Side-chain swaps in an antibody Fv modelled against a DUF1573 protein

The target was a DUF1573 domain-containing protein from Bacteroidota, possibly a single domain of it: MKTNINTFLKDPLGFTKGIFCFKKVLSYLLCLTFASTFSQAKMEIKDAKKSFGMVKKGEVVKLDYDFTNTGTEPLLITDVEVSCSCTTVDFPKQPIAPGQSAKVIVSFDTKTVYDRQDRVVLVKSNDPKSPAKIRYKGIVLRK

The starting binder was an antibody Fv with these heavy and light variable domains: VH: QVQLVQSGAEVKKPGASVKVSCKASGYTLGSYPISWVRQAPGQGLEWMGVILSPLYTKYAQKLQGRVTMTTDTSTSTAYMELRSLRSDDTAVYYCARRRNSGLDVWGQGTTVTVSS VL: DIQMTQSPSSLSASVGDRVTITCRASEDILFGLSWYQQKPGKAPKLLIYAASQLHTGVPSRFSGSGSGTDFTLTISSLQPEDFATYYCQQYLKNATFGQGTKLEIK

Structure prediction before any mutation:
């Protein structure tokens, strides 16, 4: 896998040397005019912050976090970090190919918590910007 | 029942290399990352790096270029090799499993002494 | 690198005392902090992960608090077996240990 392209979009001749495009040369834009890109995995999360509203204590809340590998190298999720034992996370163990999508599933057991909840899960990967943050919030009603 | 058992103490000369082994039992090596941590005499803990697989290995910047971490799943053994040894590499070297946001299982430590 | 600074570097206390050790990160690490106990000649043992979550089997006299950059380990009533060196570790980006706090008998 190569150090290449991430931006949109550009040229036969490379980067800052990429040909500037006016409208009458727009058809050549695809050939040249992209910035230099680095080979990397990139975890792009669709909706990183979710609300589960109100639930009764004892319920298990499940939240799906969809993501796409928008990078040029396989994306490997290596670990997740949770703020309490009340949170478990199911994530793909296999690398996600460039352009492919998958999901991280958070299970929040409300048996031992109550009132306002606002929690972060950190998703570690080979993305240079790792860790990624996903977040959920809501209210756990007392009995 | 989960254990990490490390290879024995080593005495090395400056410029040599050392390769410490860490045999895992009671779980599948590669299911959780292995971190390597060292401690010089009378000093604190120093994180050296972490390995999950050939696709995920990270080293402390200070050691980049001198350290290699590998795993052999057929023998359930992790390895840390430190090259171009100096006297200030004298330390106890630990392997530790990372699970549930912590280093929950540690090897017994391997003393490496670097002296001329 | 994220730097971790522990205070104090050493501390003398008596059995039964309440002991507080602090750890400060050079940048925001959220909840990404763990605490370890180490006795001479032994490997460290995990006490607390995620700043405040007690590891299985650790006595309830140990507790952790804080988030962001400032974190505290508290031992509510010191026992003879608690005399040891304590380390914090950030694990948000790679990992970094604090320099340690040696807890000695007064």
């Amino acid at each position: 896998m190569k150090t290449n392209i991430n931006t949109f979009l550009k040229d036969p001749l490379g980067f800052t040397k990429g040909i500037f495009c006016f409208k009458k040369v727009l058809s050549y834009l695809l050939c040249l005019t992209f910035a230099s890109t680095f080979s990397q995995a990139k975890m792009e999360i669709k909706d990183a912050k979710k609300s589960f509203g109100m639930v009764k204590k004892g319920e298990v809340v499940k939240l799906d976090y969809d993501f796409t590998n928008t990078g040029t190298e396989p994306l490997l999720i290596t670990d997740v970090e949770v703020s309490c034992s009340c949170t478990t996370v199911d994530f793909p163990k296999q690398p996600i190919a460039p352009g492919q999508s998958a999901k991280v599933i958070v299970s929040f057991d409300t048996k031992t918590v109550y009132d306002r909840q606002d929690r972060v899960v950190l998703v570690k990967s080979n993305d240079p910007k790792s860790p990624a943050k996903i977040r959920y919030k809501g209210i756990v009603l007392r009995k | 029942q989960v254990q990490l058992v490390q290879s024995g103490a080593e005495v090395k000369k400056p410029g040599a290399s050392v390769k410490v082994s860490c045999k895992a039992s009671g779980y599948t090596l590669g299911s959780y990352p292995i971190s390597w941590v060292r401690q010089a005499p009378g000093q604190g803990l120093e994180w050296m790096g972490v390995i999950l697989s050939p696709l995920y290995t990270k080293y402390a910047q200070k050691l980049q270029g001198r350290v290699t971490m590998t795993t052999d799943t057929s023998t359930s053994t992790a390895y840390m090799e430190l090259r171009s040894l100096r006297s200030d590499d004298t330390a106890v070297y630990y392997c530790a499993r990372r699970r549930n946001s912590g280093l929950d299982v540690w090897g017994q430590g391997t003393t490496v002494t670097v002296s001329s | 690198d994220i730097q971790m600074t522990q205070s104090p570097s050493s501390l003398s206390a008596s059995v039964g005392d309440r002991v507080t050790i602090t750890c400060r990160a050079s940048e925001d690490i959220l909840f990404g902090l763990s605490w370890y106990q180490q006795k001479p000649g032994k490997a460290p043992k995990l006490l607390i992960y995620a700043a405040s979550q007690l590891h299985t089997g650790v006595p309830s006299r140990f507790s952790g608090s804080g988030s962001g950059t400032d974190f505290t380990l508290t031992i509510s009533s010191l026992q003879p077996e608690d005399f040891a060196t304590y380390y914090c570790q950030q694990y948000l980006k790679n990992a970094t240990f604090g320099q340690g706090t040696k807890l000695e008998i007064k």

Residues were numbered sequentially along each chain, not by an antibody scheme. The site lay on target strands bearing T78, D79, E81, V120, L122, K124 and K133, and on loops including L76, V82 to S85, N126 and P131. It thus offered acidic, basic and nonpolar side chains close together. At the start, the heavy chain faced T78 and the acidic pair D79 and E81, while the light chain reached from E81 and the S83 loop across to L122 and P131.

All structures and changes in binding described here were computed, not measured. Each trial was made on the best design up to that point, called the parent, and compared with it.

Trial 1. The first swaps were heavy R98K and light Q53N. Heavy R98, in CDR-H3, formed salt bridges with target D79 and E81, close to the like charge of target K124. Light Q53, in CDR-L2, hydrogen-bonded to the backbone of target S83 and rested against S83 and C84. The mutant showed enhanced predicted binding and became the parent. The pose shifted, with lysine keeping the salt bridges and asparagine keeping the hydrogen bond but not the packing. The more compact side chains may have let the Fv settle better, although neither swap was tested alone.

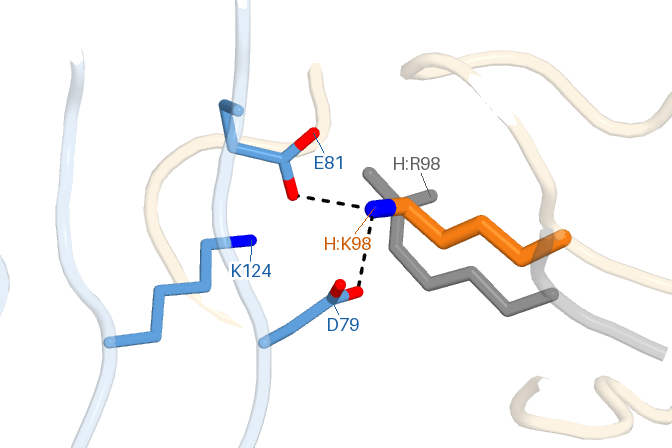
Heavy R98K beside target D79, E81 and K124, with the old side chain in gray, the new one in orange and target residues in blue. The close-ups each come from a single predicted structure, whose polar contacts are dashed; a bond that most other predictions lack is treated as absent in the text.

Trial 2. Light A50V enlarged a CDR-L2 residue that sat against target S83. This variant was predicted to bind far more loosely and was set aside. Valine still met S83, but the pose moved. Although light L92 gained contact with target L122, hydrogen bonds from heavy S101, light Y49 and light N53 to the backbone of target V82, S85 and S83, respectively, were lost. The branched side chain probably held the Fv too far from this loop.

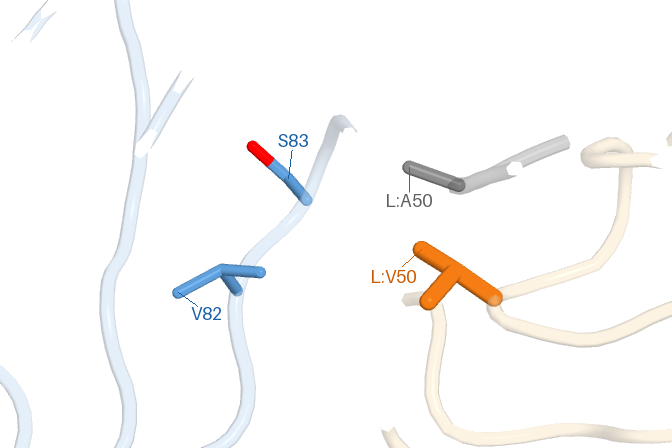
Light A50V with target V82 and S83.

Trial 3. Light G32A added a methyl group in CDR-L1, where glycine had made no steady target contact. Relative to the parent, it gave a better predicted binder and was carried forward. The alanine only grazed target L122, but the pose shifted and light L92 replaced light L30 against that leucine. So small a direct contact suggested an indirect benefit, perhaps a stiffer loop or better seating of its neighbours.

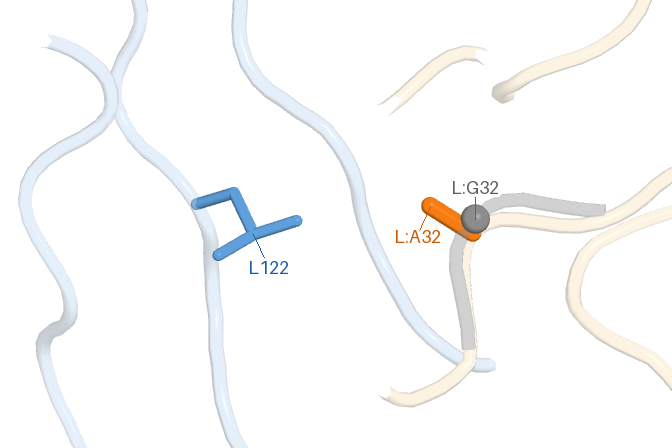
Light G32A with target L122.

Trial 4. Heavy Y56N/S101K was combined with light L92W. Heavy Y56, in CDR-H2, had lain against target T78, and heavy S101 had hydrogen-bonded to target E81 and the V82 backbone. Light L92, in CDR-L3, had met target L122. Swapped into the parent, these changes severely impaired predicted binding and were dropped. The complex could not be modelled reliably, so no new contacts could be read. Losing an aromatic ring, replacing a small hydrogen-bonding residue and crowding L122 were all plausible causes.

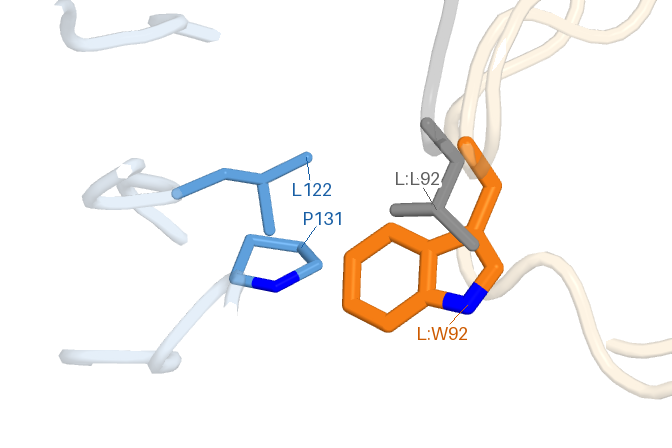
Light L92W with target L122 and P131.

Trial 5. Heavy Y56N was next combined with light L92W/K93V. Heavy Y56 and light L92 had touched target T78 and L122, respectively, while light K93 had no stable partner. Predicted binding of the mutant was greatly diminished, and the parent stood. Again no trustworthy pose emerged. Heavy S101K was therefore not needed for such a loss, and suspicion fell on the two shared swaps without distinguishing between them.

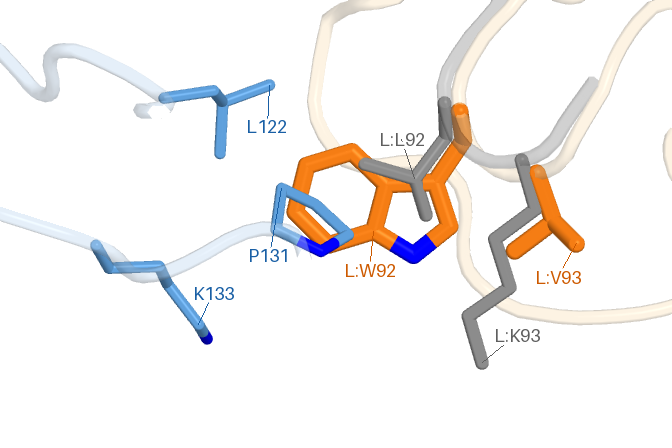
Light L92W/K93V, laid onto the earlier design's pose, with target L122, P131 and K133.

Trial 6. Heavy L55T/Y56F was paired with light L92P. Heavy L55 had brushed target L76 and P95, heavy Y56 had rested on target T78, and light L92 on target L122. The variant was expected to bind much more loosely and was not kept. Phenylalanine held T78 and reached L76, and light Y49 gained target C84. However, threonine made no lasting contact, and proline left L122, only skimming target K124 and P131. Lost nonpolar cover or a proline-constrained CDR-L3 could have been responsible, and the tyrosine hydroxyl's role remained unresolved.

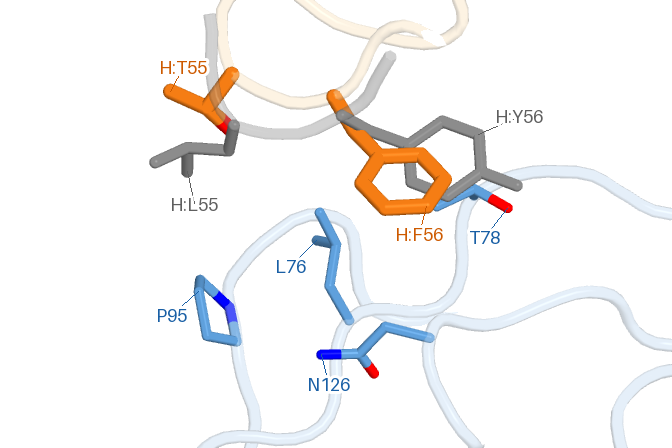
Heavy L55T/Y56F with target L76, T78, P95 and N126.

Trial 7. In heavy G30T/L52I/P54N, only L52, in CDR-H2, had been in steady contact with the target, at T78. Compared with the parent, the swaps yielded a better predicted binder, which became the new parent. Isoleucine stayed on T78, and the other two new residues remained out of steady contact. The unchanged heavy L55 and Y56, however, now both lay against target L76. A subtle reshaping of the heavy loops may have improved this nonpolar fit, though no single swap could be credited.

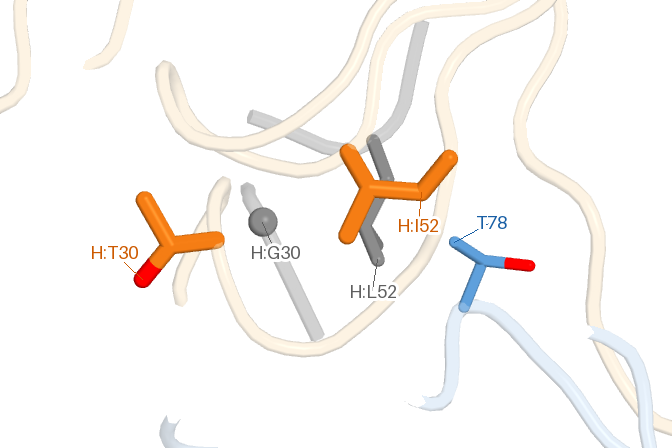
Heavy G30T/L52I with target T78.

Trial 8. Light F31Q replaced a CDR-L1 ring that had spread across target E81, V82, S83, V120 and L122. In the parent background, this change sharply impaired predicted binding and was discarded. Glutamine found no steady partner. Light Y49 gained contacts with target C84 and the S85 backbone, but heavy L55 lost target L76 and heavy Y56 lost target N126. A flexible polar side chain was presumably a poor substitute for a flat hydrophobic face over V120 and L122.

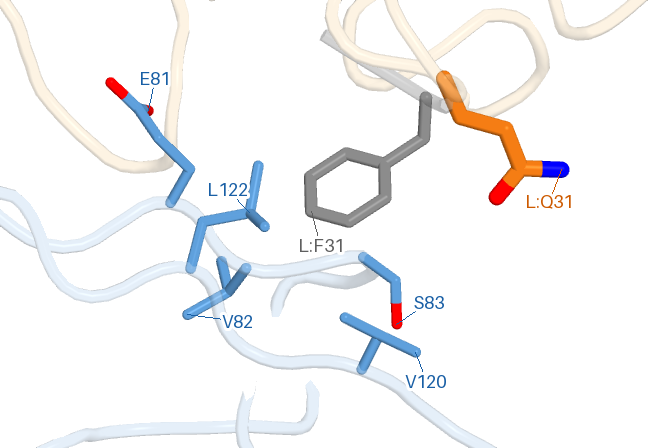
Light F31Q with target E81, V82, S83, V120 and L122.

Trial 9. Heavy K98L was joined by light Y49L/N53H. Heavy K98 had paired with target D79 and E81, the framework residue light Y49 had lightly touched target S85, and light N53 had bonded to the target S83 backbone. The mutant's computed binding was much diminished, and it was not retained. Heavy L98 merely grazed D79, light L49 lost steady contact, and light H53 just reached S85. Heavy I52 took over target L76 from heavy Y56, and heavy S101 lost its bond to the target V82 backbone. Removing the charge opposite two carboxylates was a likely cause, alongside the lost backbone bonds.

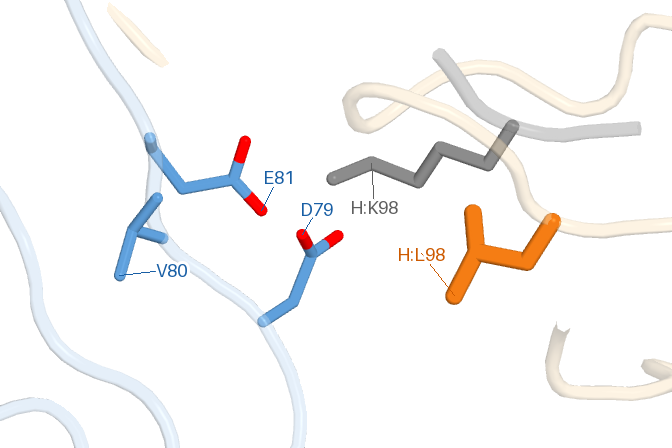
Heavy K98L with target D79, V80 and E81.

Trial 10. Heavy Y56R was tested alone, at a position where tyrosine by then covered target L76, T78 and N126. This variant was predicted to bind far more loosely, leaving the parent in place. Arginine kept T78 and N126 but not L76, while light L30 regained target L122. The long, charged side chain probably fitted this uncharged patch less well than the ring had.

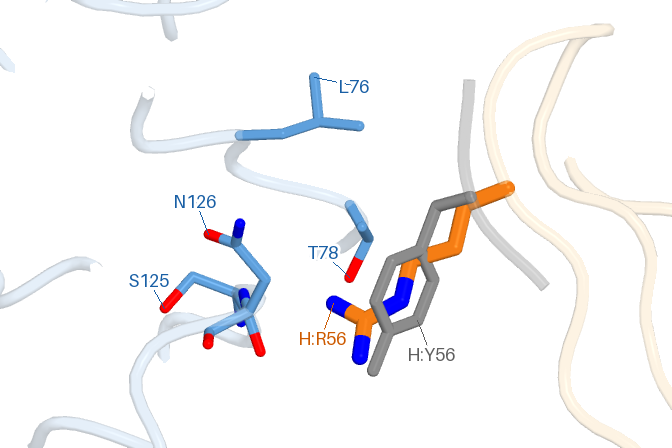
Heavy Y56R with target L76, T78, S125 and N126.

Trial 11. Light Y91S/N94D altered CDR-L3. Light Y91 had leaned on target E81 and hydrogen-bonded through its backbone to target K124, whereas light N94 had no steady contact. Relative to the parent, the result was a roughly equivalent predicted binder, and it was not adopted. Serine kept the backbone bond and hydrogen-bonded to E81, while aspartate stayed unengaged. Heavy P33 met target D79, light Y49 bonded to the target S85 backbone, and light L30 replaced light L92 on target L122. These new contacts may have offset the loss of the ring.

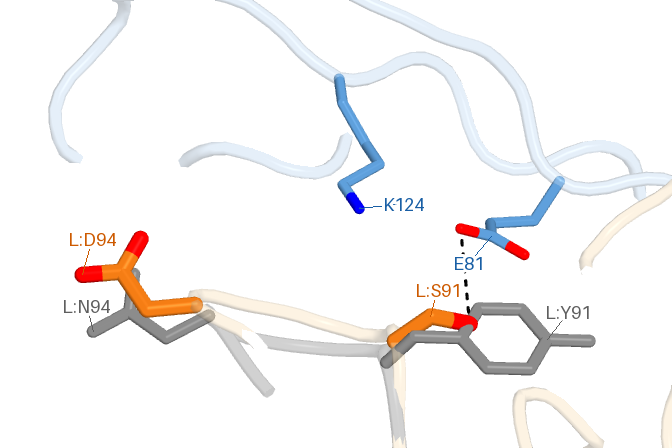
Light Y91S/N94D with target E81 and K124.

Trial 12. Light L92I exchanged the leucine lying against target L122 and P131 for its isomer. Introduced into the parent, the change did not appreciably alter predicted binding, and leucine was retained. Isoleucine held L122 but not P131, which suggested that an aliphatic side chain of this size sufficed and that the P131 contact was dispensable.

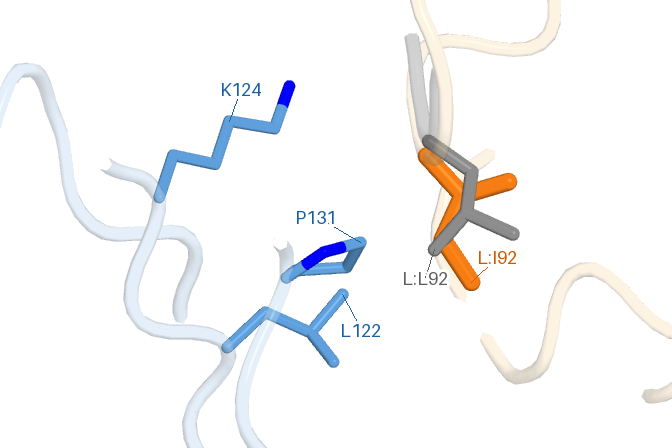
Light L92I with target L122, K124 and P131.

Trial 13. Heavy P33E/I52F was combined with light Y91F. Heavy P33, in CDR-H1, had skimmed target T78 and D79, and heavy I52 had rested on T78. Light Y91 had engaged target E81 and K124. Predicted binding of this mutant was strongly diminished, and it was dropped. The glutamate lay against D79, bringing negative charges together. Heavy F52 kept T78, and light F91 kept the K124 backbone bond but lost E81. Heavy Y56 also left target L76, and light L92 left target L122. Repulsion was a plausible cause, but the other swaps could have contributed.

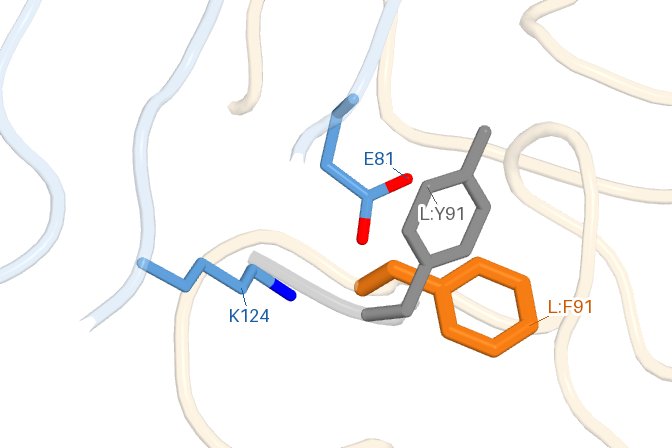
Light Y91F with target E81 and K124.

Trial 14. Light F31R/L92P changed both residues lying on target L122. Light F31 had also covered target E81 to S83 and V120, and light L92 had reached target P131. The variant was expected to bind far more loosely and was set aside. No dependable pose was obtained. The result agreed with a need for hydrophobic cover here, although light L92P had also appeared in an earlier unfavorable combination and arginine could not be blamed alone.

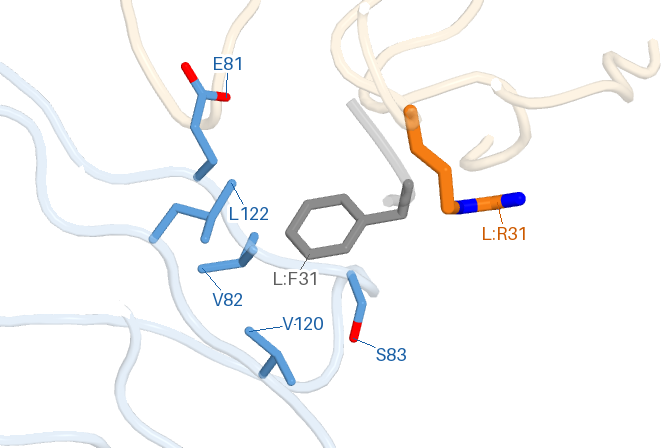
Light F31R with target E81, V82, S83, V120 and L122.

The best design overall came from trial 7 and carried heavy G30T/L52I/P54N/R98K and light G32A/Q53N. Its interface was modelled with confidence, and its predicted binding was far better than that of the starting Fv.

Its sequences were: VH: QVQLVQSGAEVKKPGASVKVSCKASGYTLTSYPISWVRQAPGQGLEWMGVIISNLYTKYAQKLQGRVTMTTDTSTSTAYMELRSLRSDDTAVYYCARKRNSGLDVWGQGTTVTVSS VL: DIQMTQSPSSLSASVGDRVTITCRASEDILFALSWYQQKPGKAPKLLIYAASNLHTGVPSRFSGSGSGTDFTLTISSLQPEDFATYYCQQYLKNATFGQGTKLEIK

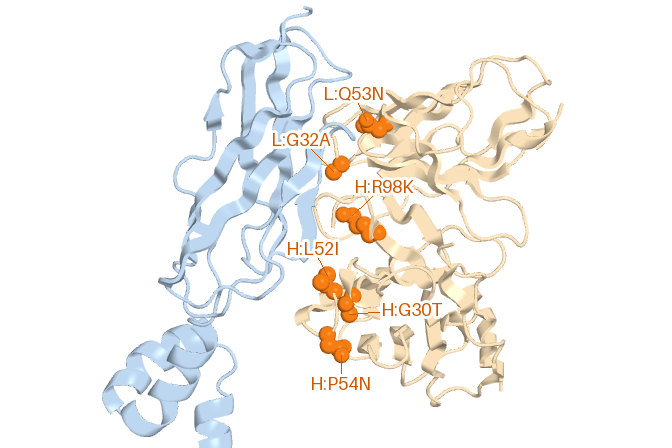
The whole final complex, with the target in pale blue, the binder in pale orange and side chains that differ from the start as orange spheres.

Taken together, the predictions favored an aromatic ring at light 31 over target V120 and L122, with leucine or isoleucine beside it at light 92. They favored a positive charge at heavy 98, lysine in the best design, opposite target D79 and E81. Target L76, T78 and N126 were best served by tyrosine at heavy 56, supported by aliphatic residues at heavy 52 and 55. Along the target V82 to S85 loop, the preferred arrangement was alanine at light 50, with heavy S101 and light N53 bonding to the target backbone. Alanine was preferred to glycine at light 32, while light 91 kept its backbone bond to target K124 with either a large or a small side chain.

The clearest swaps to avoid, each predicted to be costly on its own, were valine at light 50, glutamine at light 31 and arginine at heavy 56. With less certainty, because they were seen only in combinations, the predictions also disfavored an acid near target D79, loss of the charge at heavy 98, and tryptophan or proline at light 92.